# A minibinder against a Streptomyces anti-sigma factor antagonist

A serine near the beginning of a helix marks the site studied here on an anti-sigma factor antagonist from Streptomyces. On one side of it lie loops rich in acidic residues, and on the other a helix bearing an arginine and exposed isoleucines.

Target sequence: MSEREPNLDVDVEIRDARTAVLSVAGELDMDTAGRLADHLAEQLGEGRHHLVLDLSALGFMDSSGLNVLIRSVHRAREAGGDLYLAAPNPAVRRILEITGVTTTLPPHDHLAQALAAAGGGR

Starting binder, 89 residues: PNFTVIVRSDSGDTFSATIDVLRDDDGNLDIYVIVFDAEDNIFAVLVFRIRDGEVLRPTRRHETDGYRIIAELDDDGIIIVNIEKLPPQ

In silico complex, binder last:
């Protein structure tokens, strides 16, 4: 029973017709990655193709979480937008570096930088 | 602490693994088990967390490319990575 309880919270802030901010808290692994994927797909389906992930409260992720990020960036770019990562902690940053994904998904150190990249103006 | 990784596969396919350890100022550990396929491409990364000397979730699971990967970390610091080929659907 305890192994089936999700340990991931996703809060969605709609910024405008094209942009959403998803604040992710907890752990991103095989058991929780589907929840994040569902939220990202929902925003894409509603026309918000610029998706900012605030990772400041994410404790860690494994390759299950990474696969969701990679699939989501491809889908966002196919729709004419992008996926923007903000504020990963050292543990999350480490897996991005180990896998070499930073060339495809370079993280921003701060949310404000990711928002500027998404076209929020600054 | 030292960790040892042992990779087992039921398919005859070749896999290997290495370990990377991140330690914070409080002595907490994040242990990255990096699994490679026969071409040395990263096949999976599984993460164990040790807090206050205890492994928080000693069994980690991942599925990719028709395989199930189950990694277990024991009290002696031995990590067993079992890679099972899933049946076709």
């Amino acid at each position: 029973m305890s192994e089936r309880e999700p340990n991931l919270d996703v809060d969605v802030e709609i910024r405008d017709a094209r942009t959403a901010v998803l604040s992710v808290a907890g752990e991103l692994d095989m058991d929780t990655a589907g929840r994040l994927a569902d939220h990202l797909a929902e925003q894409l389906g509603e026309g918000r193709h610029h998706l900012v992930l605030d990772l400041s409260a994410l404790g860690f992720m494994d390759s299950s979480g990474l696969n969701v990020l990679i699939r989501s960036v491809h889908r966002a770019r196919e729709a004419g937008g992008d996926l923007y990562l903000a504020a990963p902690n050292p543990a999350v940053r480490r897996i991005l570096e180990i896998t070499g994904v930073t060339t495809t998904l370079p993280p921003h150190d701060h949310l404000a930088q990711a928002l500027a990249a998404a076209g929020g103006g600054r | 602490p030292n960790f040892t990784v042992i990779v087992r596969s039921d398919s005859g396919d070749t896999f290997s693994a290495t370990i990377d350890v991140l330690r914070d100022d409080d002595g907490n550990l994040d242990i990255y088990v990096i699994v490679f396929d026969a071409e040395d491409n990263i096949f999976a990364v599984l993460v164990f967390r040790i807090r206050d000397g205890e492994v928080l979730r000693p069994t980690r699971r991942h599925e990719t490319d028709g395989y199930r990967i189950i990694a277990e970390l024991d009290d002696d610091g031995i990590i067993i990575v079992n890679i099972e080929k899933l049946p076709p659907q």

All structures and outcomes described here came from computer prediction, and none was measured in a laboratory. Each candidate carried mutations in the binder and was compared with the current lead, initially the starting design.

## Asp20→Asn

Asp20, on the binder's second strand, formed a salt bridge with target Arg94. Replacing it with asparagine was predicted to be severely damaging. The amide still hydrogen-bonded to Arg94 and touched target Ile98, while binder Ile42 lost contact with Ile98. Since the two side chains are nearly the same shape, the missing charge was the likely cause.

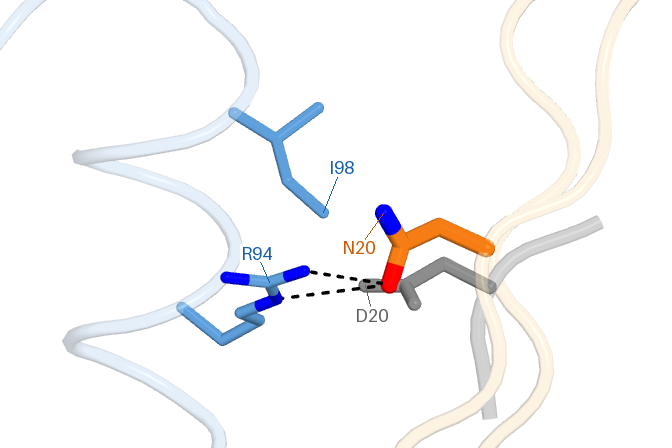
Asp20→Asn beside target Arg94 and Ile98, with the old side chain in gray, the new one in orange and target residues in blue. Dashes in these pictures mark polar contacts in a single prediction; the description keeps to bonds found in a majority of the models.

## Tyr32→Met

On the third strand, Tyr32 rested against target Arg94 and Ile98 and hydrogen-bonded to the backbone of target Ala91. With methionine there, the modelled interaction got weaker. The new side chain reached all three residues but made no hydrogen bond, and binder Ile42 left Ile98. A flexible chain may have filled this space less firmly than a ring.

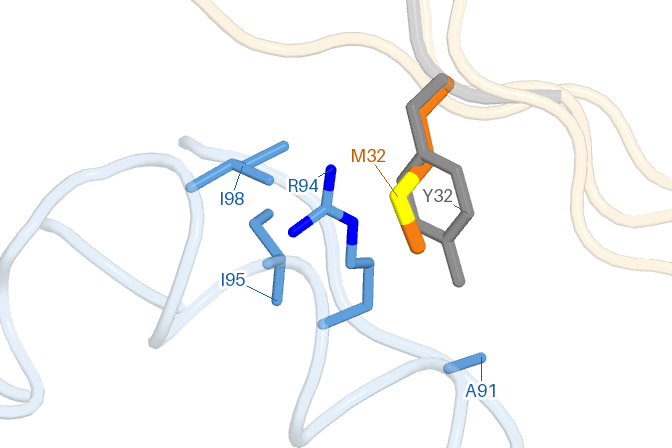
Tyr32→Met with target Ala91, Arg94, Ile95 and Ile98.

## Asp20→Asn, Leu22→Phe and Arg49→His

This candidate altered the partner of target Arg94 together with Leu22, which lay against target Pro90 and Ala91, and Arg49, which paired with target Glu27 and touched Phe60. Predicted affinity was far lower, and no reliable binding arrangement emerged. Asp20→Asn had been very costly alone, so the effects of the other mutations could not be judged.

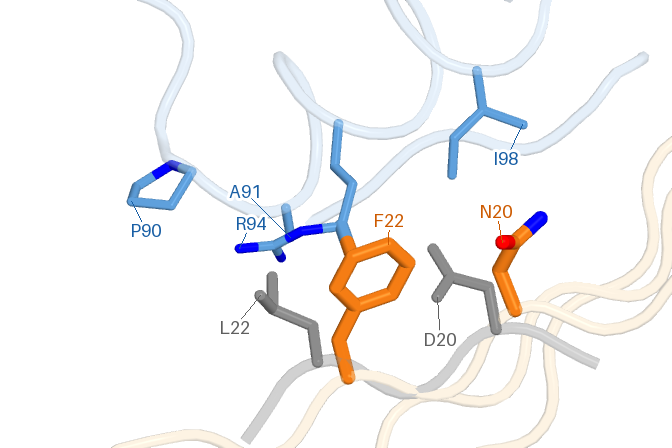
Leu22→Phe and Asp20→Asn near target Pro90, Ala91, Arg94 and Ile98.

## Val45→Tyr

Val45, on the fourth strand, hydrogen-bonded through its backbone to target Ser63, while its side chain met target Ile95. Tyrosine was predicted to be highly damaging. The binder could no longer be placed with confidence, perhaps because the large ring had no room where the two backbones approached so closely.

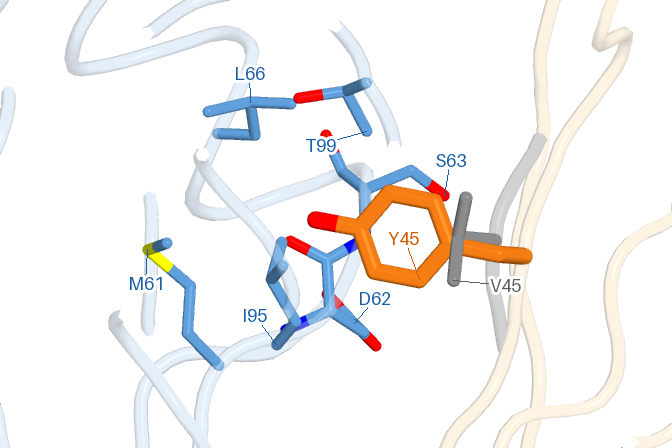
Val45→Tyr among target Met61, Asp62, Ser63, Leu66, Ile95 and Thr99.

## Leu22→Gly, Ile34→Met and Arg61→Glu

Leu22 covered target Pro90 and Ala91, Ile34 touched target Ile98, and Arg61 only grazed target Met30 and Asp62. Together, the substitutions made the modelled interaction weaker. Gly22 had no lasting contact, Met34 still met Ile98, Glu61 lay against Met30, and binder Ile42 lost Ile98. Removing the leucine's nonpolar surface or adding an acid near acidic loops could each have contributed.

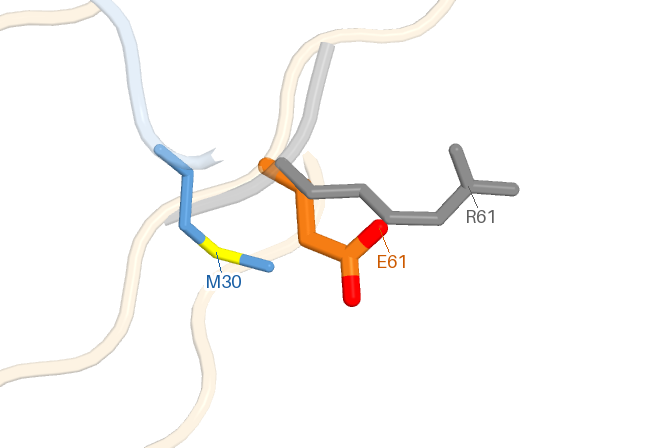
Arg61→Glu beside target Met30.

## Tyr32→Ile

Here isoleucine replaced the tyrosine that touched target Arg94 and Ile98 and bonded to the Ala91 backbone. The mutation was predicted to be tolerated, and the current lead was retained. Ile32 settled against target Arg94 and Ile95, with small shifts elsewhere in the interface. The hydrogen bond thus appeared dispensable, and a branched side chain seemed to fit better than methionine. Binder Ile42 again left Ile98, so that loss alone probably did not explain the earlier declines.

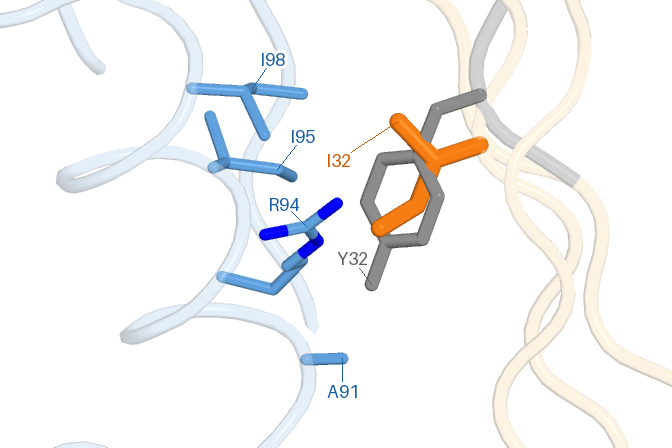
Tyr32→Ile with target Ala91, Arg94, Ile95 and Ile98.

## Val47→Ala, Arg60→Lys and Glu63→Asp

All three positions faced the target's loops: Val47 touched Phe60 and Asp62, Arg60 paired with Asp29 and leaned on Phe60, and Glu63 met Met30. The candidate's predicted affinity was lower. Ala47 kept only Phe60, Lys60 scarcely reached Asp29, and Asp63 remained on Met30. Shorter side chains probably loosened this region, although no single mutation could be blamed.

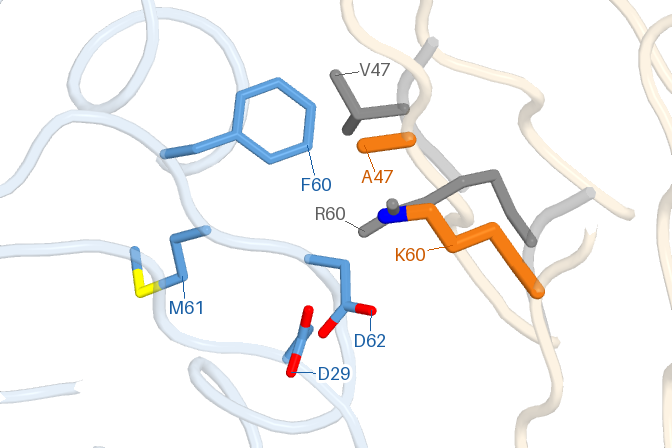
Val47→Ala and Arg60→Lys near target Asp29, Phe60, Met61 and Asp62.

## Arg60→Lys

Arg60, the fifth-strand residue that contacted target Asp29 and Phe60, was next changed alone. The modelled interaction got much weaker, leaving no dependable arrangement of the complex. Lysine keeps the charge but lacks the flat guanidinium group, which can engage a carboxylate while lying against an aromatic ring. That difference plausibly mattered, but the contacts did not explain why lysine fared worse alone than in the triple mutant.

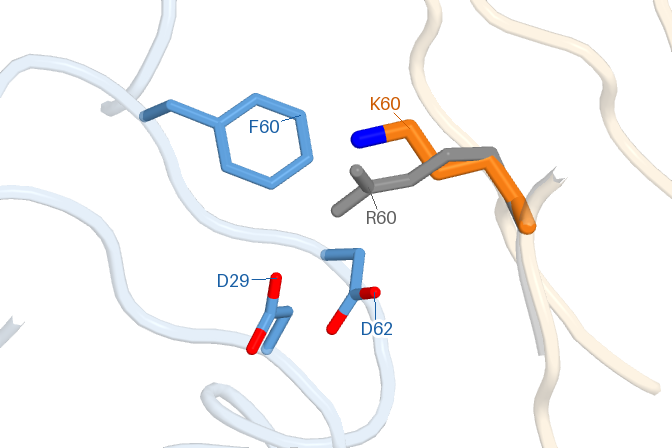
Arg60→Lys with target Asp29, Phe60 and Asp62.

## Ala44→Ser

Ala44, on the fourth strand, made only glancing contact with target Ser63. Serine left predicted affinity essentially unchanged and was not carried forward. Its contact was equally faint, and binder His62 lost its hydrogen bonds to target Ser63 and Ser64. A small side chain apparently fitted here, and the histidine's bonds seemed to contribute little.

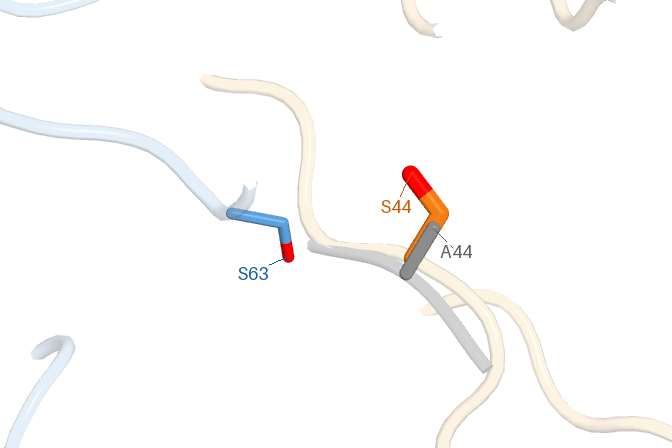
Ala44→Ser beside target Ser63.

## Asp30→Glu

Asp30, on the binder's third strand, just brushed target Ala91. Lengthening it to glutamate was predicted to be damaging. Glu30 made fuller contact with Ala91, binder Arg61 gained target Met30, and binder Ile42 lost target Ile98. The extra reach may have pressed a charge against a nonpolar surface that could not compensate for displaced water.

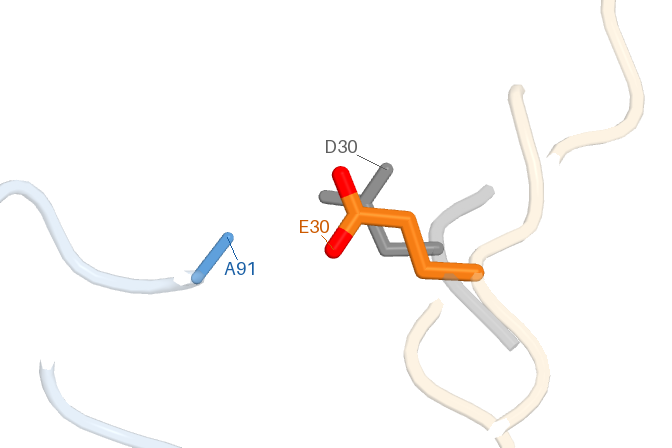
Asp30→Glu beside target Ala91.

## Glu39→Asp, Thr59→Ser and His62→Phe

Glu39, in a loop, and Thr59, on the fifth strand, had no persistent target contacts, whereas His62 lay against target Ser63 and Ser64 and hydrogen-bonded to both. The modelled interaction was about as strong after these mutations, so the current lead stayed. Asp39 and Ser59 remained out of contact. Phe62 covered both serines without hydrogen bonds, suggesting that a ring was sufficient there.

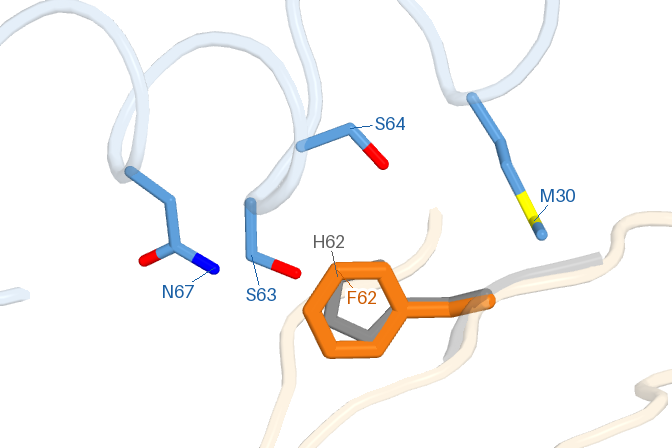
His62→Phe with target Met30, Ser63, Ser64 and Asn67.

## Asp30→Asn

The aspartate at the edge of target Ala91 was now exchanged for its amide. This was predicted to be advantageous, and the candidate became the current lead. Asn30 still only skimmed Ala91, and binder Arg61 gained target Met30, as it had with Glu30. The contacts therefore did not explain the gain, although removing a charge beside a nonpolar patch would fit both results.

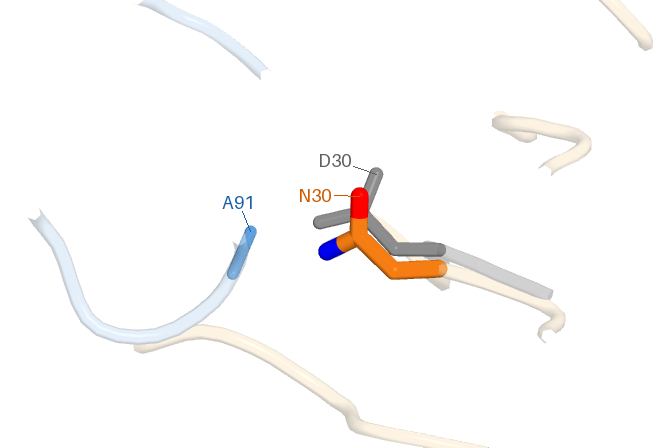
Asp30→Asn beside target Ala91.

## His62→Phe

In the new lead, His62 still touched and hydrogen-bonded to target Ser63 and Ser64. Phenylalanine, introduced alone, made no appreciable difference to predicted affinity and was not kept. Its ring lay over the same serines, while binder Arg61 lost target Met30. Covering the serines seemed to serve as well as bonding to them.

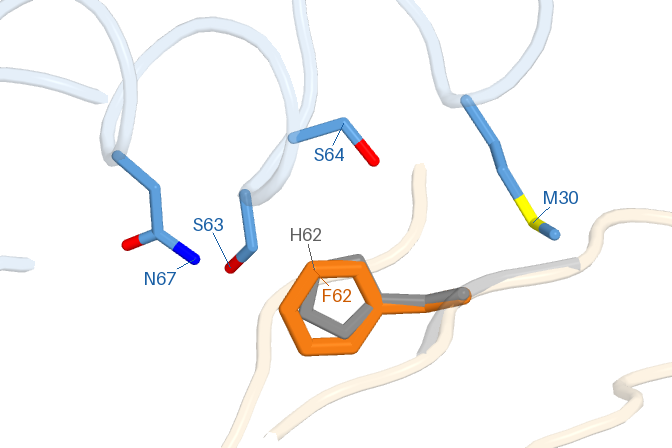
His62→Phe near target Met30, Ser63, Ser64 and Asn67.

## Ser9→Val, Tyr32→Phe and His62→Phe

Ser9, on the first strand, had no stable target contact. Tyr32 bonded to the backbone of target Ala91 and touched Arg94, Ile95 and Ile98, while His62 engaged the target's serine pair. The combination was predicted to be tolerated, without displacing the current lead. Val9 stayed clear of the target, Phe32 met Ala91, Arg94 and Ile98, and Phe62 covered the serines. Binder Arg49 lost its salt bridge with target Glu27. Nonpolar contact apparently sufficed at both ring positions.

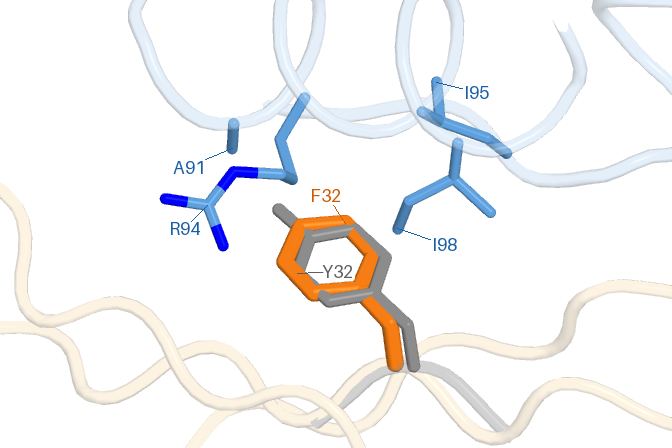
Tyr32→Phe with target Ala91, Arg94, Ile95 and Ile98.

## Ser9→Val, Asn30→Thr and Tyr32→Phe

This candidate combined mutations at the noncontacting Ser9, at Asn30 on the fringe of target Ala91, and at Tyr32, which spanned that same target helix. The modelled interaction got stronger, and all three were carried into the current lead. Thr30 and binder Leu22 now rested on Ala91, Phe32 touched target Ala91, Arg94, Ile95 and Ile98, and Val9 remained out of contact. A more continuous nonpolar surface was a plausible reason. The preceding candidate pointed toward a role for threonine, but that mutation was never tested alone.

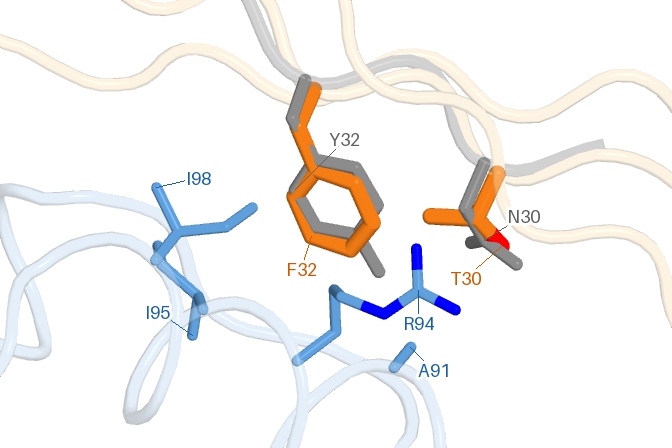
Tyr32→Phe and Asn30→Thr against target Ala91, Arg94, Ile95 and Ile98.

## Ile19→Val, Thr59→Ser and His62→Phe

Neither Ile19, on the second strand, nor Thr59 held a contact with the target, while His62 retained its bonds to target Ser63 and Ser64. Predicted affinity held level after the substitutions, and none was adopted. Val19 and Ser59 stayed outside the interface, and Phe62 again lay on the serines, consistent with either ring being adequate.

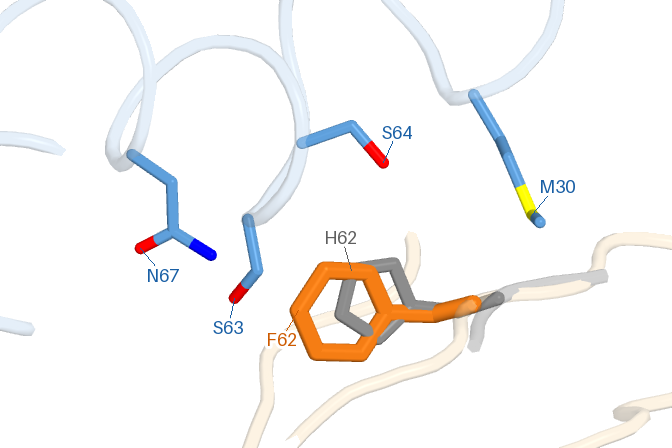
His62→Phe alongside target Met30, Ser63, Ser64 and Asn67.

## Ala44→Glu

Ala44, lightly touching target Ser63, was replaced by glutamate. The modelled interaction became far weaker, and the current lead stood. Glu44 hydrogen-bonded to Ser63 but brought its negative charge close to target Asp62, and neighbouring binder Val45 lost its backbone hydrogen bonds to Ser63. Repulsion and added bulk probably disrupted a close fit that had accommodated serine.

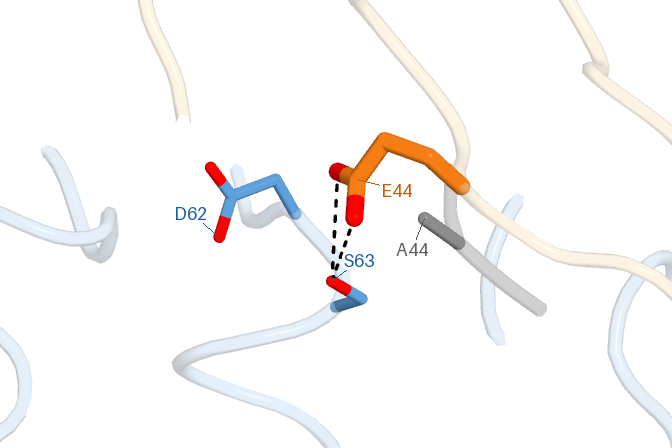
Ala44→Glu beside target Asp62 and Ser63.

## The resulting design

The best design differed from the start by Ser9→Val, Asp30→Thr (by way of asparagine) and Tyr32→Phe. Its predicted affinity was far higher, and its interface was modelled with confidence.

Final binder: PNFTVIVRVDSGDTFSATIDVLRDDDGNLTIFVIVFDAEDNIFAVLVFRIRDGEVLRPTRRHETDGYRIIAELDDDGIIIVNIEKLPPQ

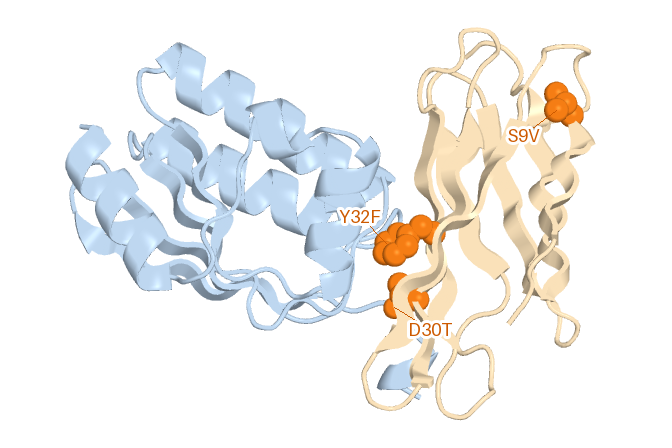
The whole final complex, with the target in pale blue, the binder in pale orange and side chains that differ from the start as orange spheres.

## What the predictions favored

At the centre, the predictions favored a binder backbone hydrogen-bonded to target Ser63, with a compact valine at binder position 45 and alanine or serine at 44. Tyrosine at 45 and glutamate at 44, near target Asp62, were choices to avoid. Binder position 62 accepted either histidine or phenylalanine over the target's serines.

Along the target helix from Pro90 to Ile98, the preferred arrangement was a charged Asp20 opposite target Arg94, beside nonpolar contacts from binder Leu22, Ile34 and Ile42. Binder position 32 accepted an aromatic ring or isoleucine, whereas methionine did less well. Position 30 fared best with a small, uncharged residue facing target Ala91.

Opposite the acidic loops, the best model placed binder Val47 on target Phe60 and binder arginines 49, 57, 60 and 61 against target Glu27, Asp29 and Asp31. Of these arginines only Arg60 was tested alone, and the predictions strongly favored keeping it over lysine.